The binder covered a patch of strands and loops, with a helical stretch along one side, on a bacterial DUF1436 domain-containing protein. Its starting form was a 74-residue minibinder.

Target sequence: MSQVNSDELNASISFNGSYFYFLRMIDHGLLIPDYLFGNIIIPGDAVISSVGISLRQVLKKNEDINPEENYIFDHKLNKENYEDNIKKLMGLCGYKNKKSLFKKMNKCLVKQVGNVIEIKPLNHIKLEAWDGDGISETDDVIIPVSASDEELGNAVIEAFSRCKGRQF

Starting binder: MKKIKKVELSEEFAEKIKKFFKKMGIKNPDEEGVYKVFGFTFYIENGKVYVDLEPDTPSYGVELKEFLKKKKIK

The target's D27 to I32 ran through this patch, flanked by its helical F73 to Y82 and by K107, L109 and D131. Nothing here was made or tested in a laboratory, so every structure and binding effect is a prediction. Each design was built on the current lead and compared with it, and edits always refer to the binder.

## Design 1: S59→N + L68→K

Both positions lay in loops: S59 grazed target N78, and L68 rested against target L109 and D131. Predicted binding was stronger, and the pair entered the current lead. N59 still grazed N78, K68 held no lasting contact, and binder M24 reached target F73. Lysine may have suited an exposed spot near an aspartate, but neither edit was tested alone.

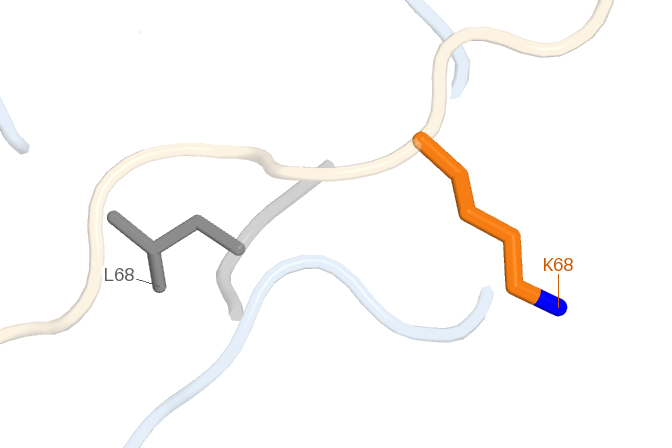
L68→K, with the old binder laid onto the new pose and no target residue near enough to draw; close-ups show old side chains gray, new ones orange and target residues blue. Throughout, dashed lines are the polar contacts of just the one model drawn; the description keeps to bonds found in a majority of the models.

## Design 2: L53→I

Loop residue L53 had no regular partner on the target. The edit was predicted to be tolerated, without gain, and was left out. Isoleucine only brushed target D131, so the branching of this peripheral side chain probably mattered little.

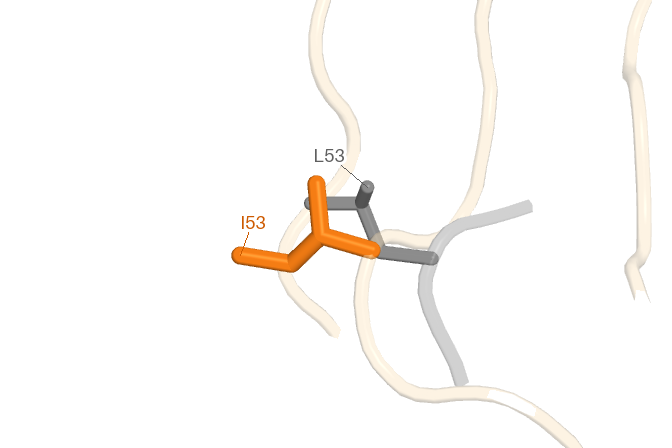
L53→I, with no target residue close enough to draw.

## Design 3: F38→V

From its loop, F38 lay against target I32, F73, H75 and N78. Predicted binding was about the same, and the current lead kept phenylalanine. Valine retained only H75, while binder P55 and T57 met target I125 and K126, which may have offset the loss.

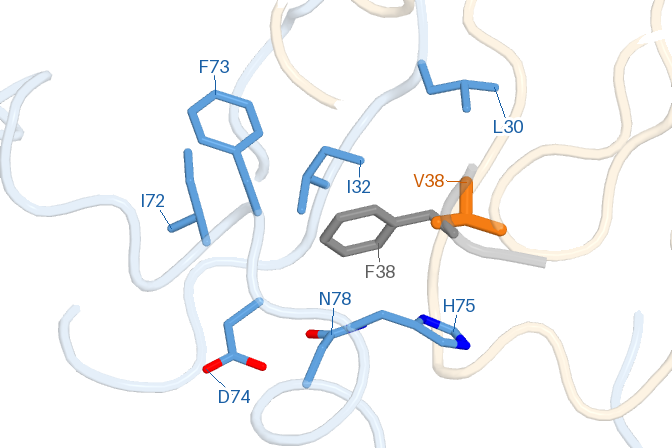
F38→V beside target I32, F73, H75 and N78.

## Design 4: F20→R + G61→A

F20, in the first helix, touched target H28, L30, I32 and F73. Loop residue G61 skimmed target M25, L31, P33, Y35 and Y82. The pair was predicted to be severely damaging and was dropped. No reliable bound arrangement emerged. A charge in a greasy patch could have been responsible, as could a methyl group where only glycine fitted.

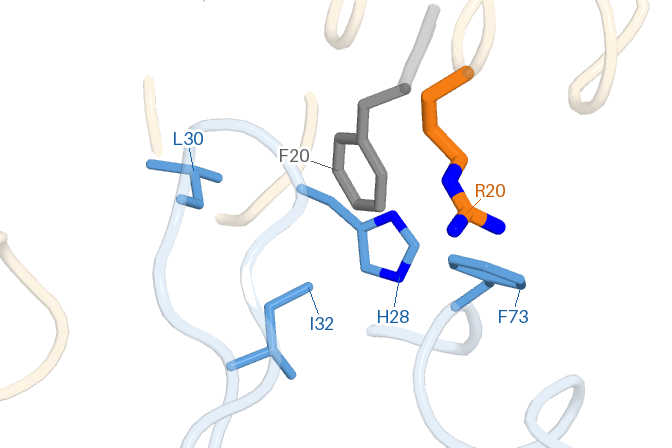
F20→R laid onto the earlier design's pose, near target H28, L30, I32 and F73.

## Design 5: G61→M + V62→M

G61 sat close to the target around L31 and P33, and its neighbor V62 leaned on target L30. Predicted binding was far weaker, and both edits were discarded. Again the binder could not be placed with confidence. Both designs had given position 61 a side chain, suggesting a lack of room, though a second edit accompanied it each time.

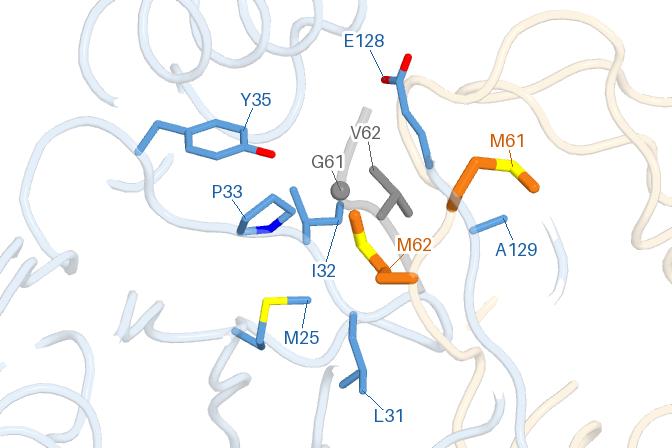
G61→M + V62→M laid onto the earlier design's pose, among target M25, L31, I32, P33 and Y35.

## Design 6: K16→Y + I17→Q

In the first helix, K16 formed a salt bridge with target D27, and both residues touched target G29. These edits were expected to hurt and were not kept. Y16 hydrogen-bonded to target H28 and the D27 backbone, while Q17 made only glancing contacts. The new bonds perhaps failed to repay the lost charge pair and nonpolar contact.

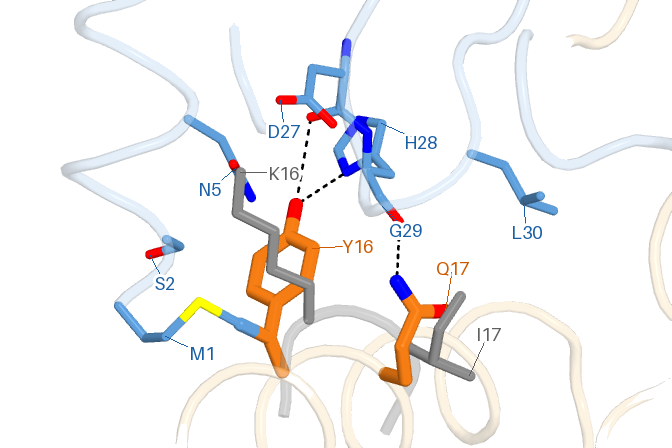
K16→Y + I17→Q near target D27, H28, G29 and L30.

## Design 7: F13→Q

F13, in the same helix, rested on target G29. The edit was predicted to be advantageous, and it joined the current lead. Glutamine formed a hydrogen bond to the G29 backbone. Glycine offers a ring little to grip but leaves its backbone accessible, which probably favored a polar partner.

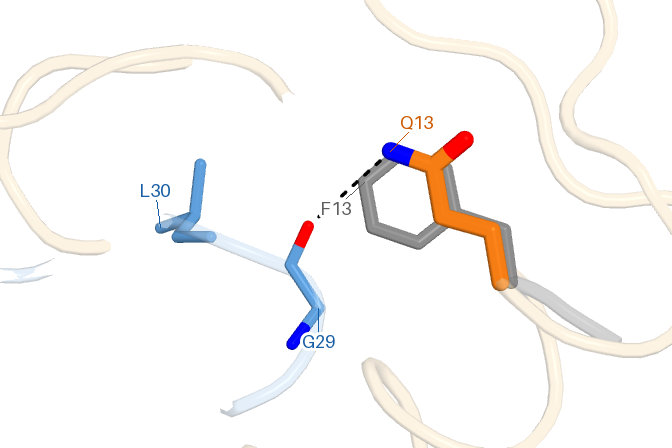
F13→Q beside target G29 and L30.

## Design 8: F20→I + F38→H

Both phenylalanines touched target I32 and F73, with F20 also meeting H28 and F38 meeting H75 and N78. Predicted binding was weaker, so the current lead stood. I20 kept only target H28, H38 shifted to target L30, and binder Y60 lost its backbone hydrogen bond with target N78. Withdrawing both rings from I32 and F73 was a plausible cause.

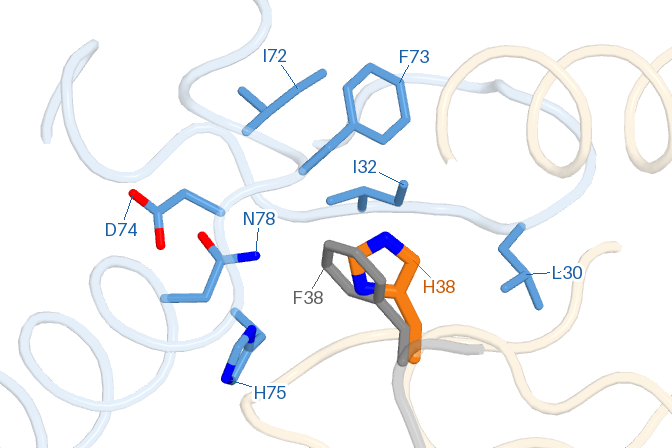
F38→H with target L30, I32, F73, H75 and N78.

## Design 9: F20→Q + Y60→R

F20 covered target H28, I32 and F73. Loop residue Y60 lay along target K79 and Y82 and made backbone hydrogen bonds with target Y35 and N78. The combination was expected to hurt badly and was set aside. Q20 touched only F73, and R60 lost the N78 bond and brought its positive charge near K79. Repulsion, lost nonpolar surface or both could have contributed.

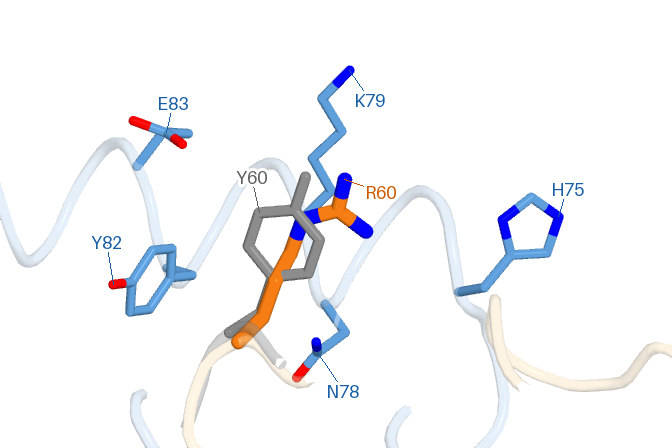
Y60→R near target H75, N78, K79 and Y82.

## Design 10: F20→L + L53→I

F20 again started against target H28, I32 and F73, while L53 had no consistent contact. Predicted binding was stronger, and the current lead took both edits. L20 settled against target L30 and F73, and I53 brushed target D131. Binder F38 also reached L30, and binder P55 gained a backbone hydrogen bond with target K126. Since L53→I alone had been neutral earlier, leucine 20 was the likelier contributor, perhaps fitting the hydrophobic patch better than the ring.

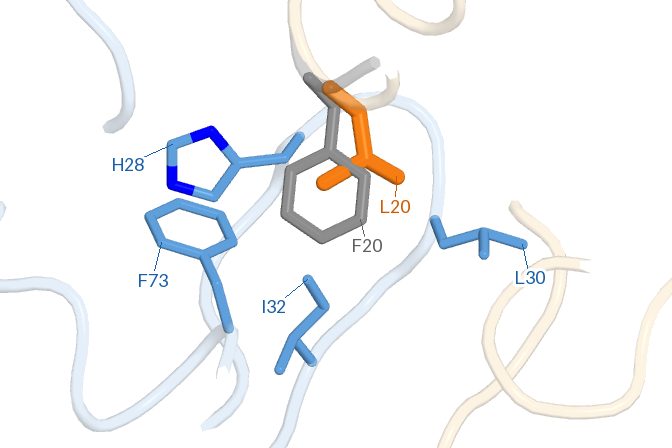
F20→L among target H28, L30, I32 and F73.

## Design 11: I4→K

I4, in a loop near the binder's N terminus, stayed clear of the target. This edit was expected to help and was carried forward. K4 stayed clear too, but binder K5 and I53 now met target D133, and binder F67 met target L109. The effect was presumably indirect, since position 4 had no contact to explain it.

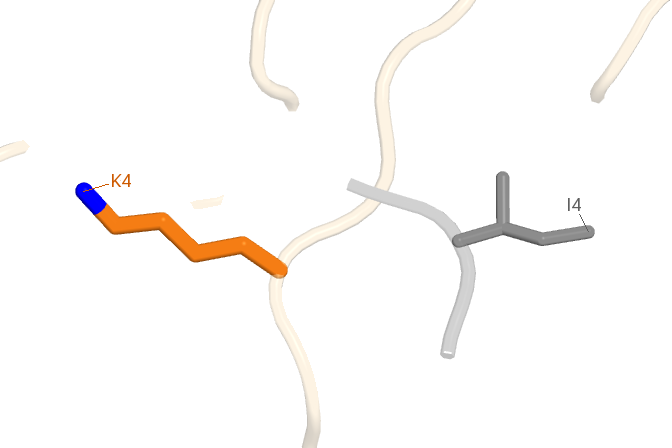
I4→K, with the old binder laid onto the new pose and no target residue near enough to draw.

## Design 12: F40→L

F40 extended from the third strand to target L30. Predicted binding fell sharply, and phenylalanine stayed. Leucine still touched L30, but binder K5 and I53 lost target D133, and binder M24 lost target F73, although contacts appeared elsewhere. The ring may have braced the binder's own packing in a way that a smaller side chain could not.

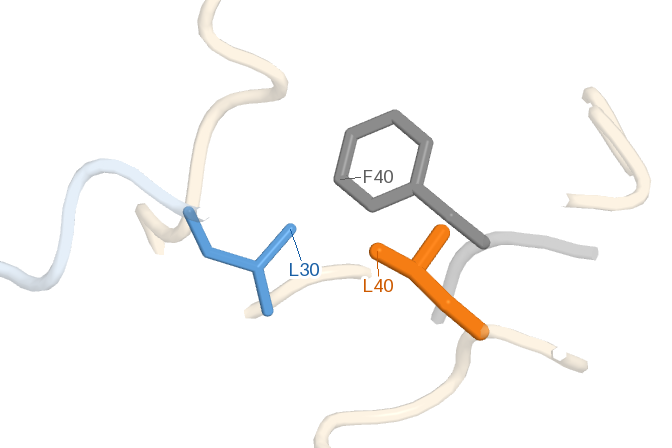
F40→L next to target L30.

## Design 13: N59→Q

In the current lead, N59 just reached target E128. The longer amide was predicted to be damaging and was not adopted. Q59 brushed target N78 instead, while binder K5 and I53 let go of target D133. A small shift of the loop may have spread, though the local contacts hardly explained the result.

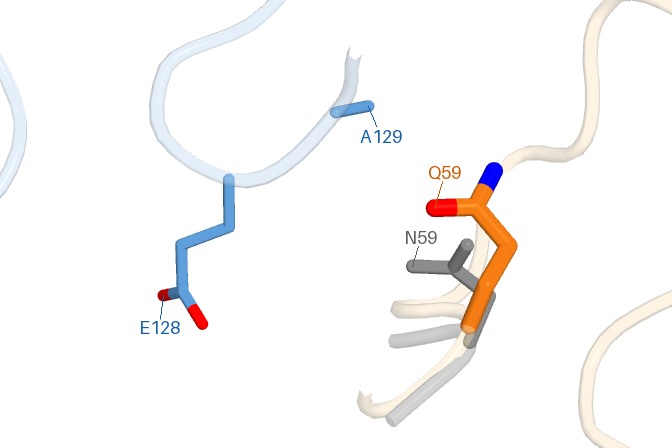
N59→Q near target E128 and A129.

## Design 14: P55→W + K65→R

Loop residue P55 touched target A129 and made a backbone hydrogen bond with target K126. K65, also in a loop, formed salt bridges with target E8 and D27. Predicted binding was weaker, and neither edit was retained. W55 preserved its contacts and added target I125. R65 gave up both salt bridges, hydrogen-bonded to target N10 and approached the like charge of target K111. That trade was a plausible cost, but tryptophan could not be excluded, and the binder also lost its hold on target D133.

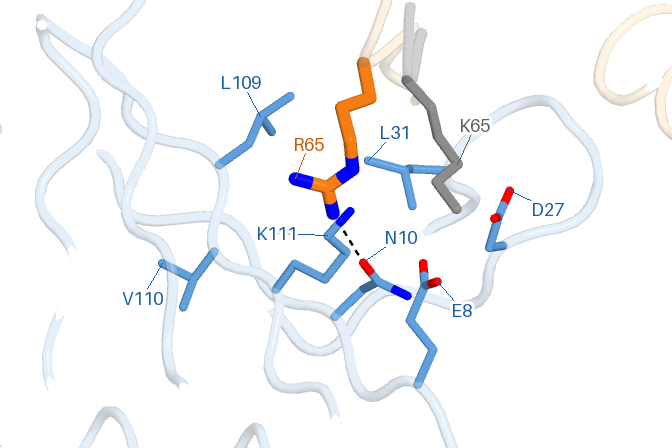
K65→R among target E8, N10, D27 and K111.

## Design 15: K2→I

K2, at the binder's N terminus, had only a fleeting encounter with target R166. The edit was predicted to be tolerated, and the current lead was unchanged. Isoleucine found no stable partner, consistent with a position outside the working interface.

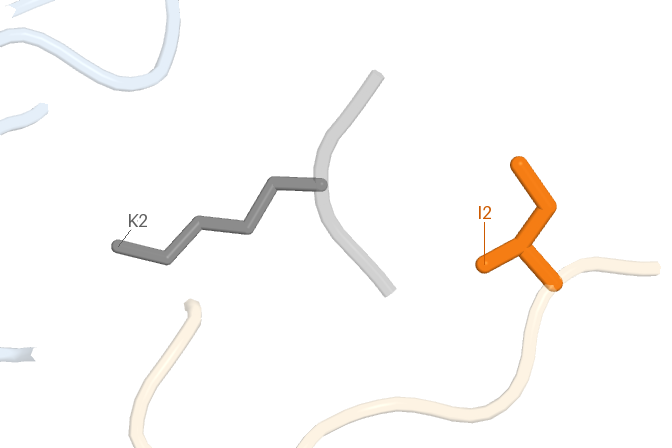
K2→I, with the old binder laid onto the new pose and no target residue within drawing range.

## Design 16: F40→I + Y60→E

F40 touched target L30, while Y60 spanned target H75, K79 and Y82 and made a backbone hydrogen bond with target Y35. The pair was predicted to be strongly damaging and was rejected. I40 still met L30, and E60 even gained a salt bridge with K79 and a hydrogen bond with H75. Shrinking F40 had already been costly alone, so the glutamate's share remained unclear.

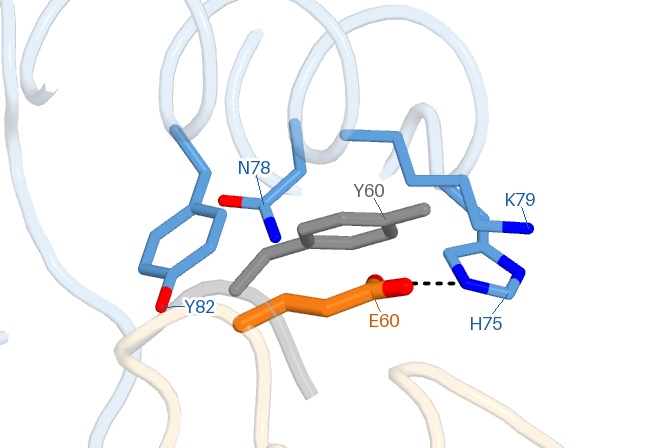
Y60→E beside target H75, N78, K79 and Y82.

## Design 17: Y60→M + E63→L

Y60 lay along target H75, K79 and Y82. Loop residue E63 touched target M25, L31 and L109, shared a backbone-to-backbone hydrogen bond with L31, and formed a salt bridge with target K107. Predicted binding was much weaker, and the edits were dropped. M60 kept K79 and Y82 but lost the hydrogen bond with target Y35, and L63 touched only target L30. Losing these polar anchors probably loosened the loop.

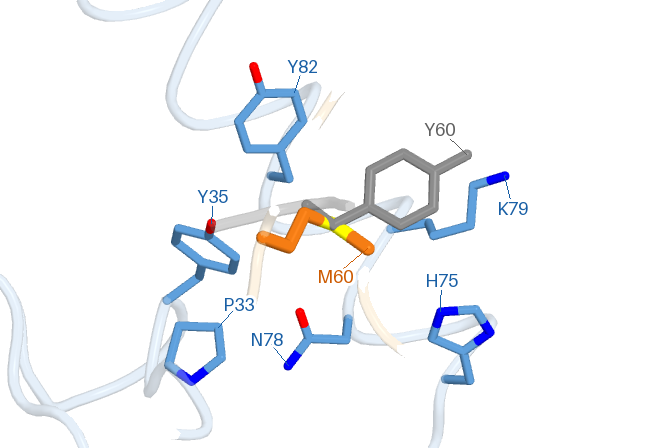
Y60→M with target P33, Y35, H75, K79 and Y82.

## What the predictions favored

The best overall was design 11, carrying I4→K + F13→Q + F20→L + L53→I + S59→N + L68→K. Its predicted binding was far stronger than that of the start, and its interface was modelled with confidence.

Final binder: MKKKKKVELSEEQAEKIKKLFKKMGIKNPDEEGVYKVFGFTFYIENGKVYVDIEPDTPNYGVELKEFKKKKKIK

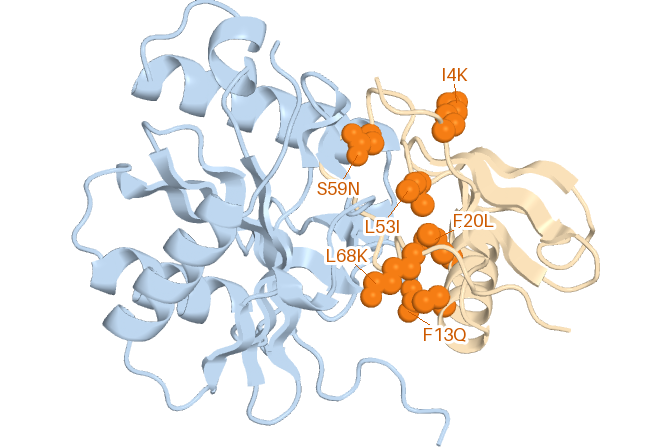
The whole final complex, with the target pale blue, the binder pale orange and side chains that differ from the start as orange spheres.

The predictions favored nonpolar cover for target L30, I32 and F73, supplied by binder L20, M24, F38, F40, F42, V62 and L64. Position 40 needed its ring, position 38 tolerated valine, and position 20 fared best with leucine. Beside this patch, the backbone of target G29 suited a hydrogen-bonding glutamine at binder position 13.

Binder residues 60 to 65 carried much of the rest: tyrosine against target K79 and Y82, glycine at the close approach, and glutamate pairing with target K107 and the L31 backbone. Every design replacing Y60, G61 or E63 fared far worse, though always with a second edit present. Around the rim, binder lysines matched target acids, with K16 at D27, K65 at E8 and D27, K5 at D133 and K68 at E137.

On this evidence, the things to avoid were shrinking F40, lengthening N59 and, less certainly, adding a side chain at 61, putting a polar residue at 20, removing the tyrosine at 60 or trading away the salt bridges.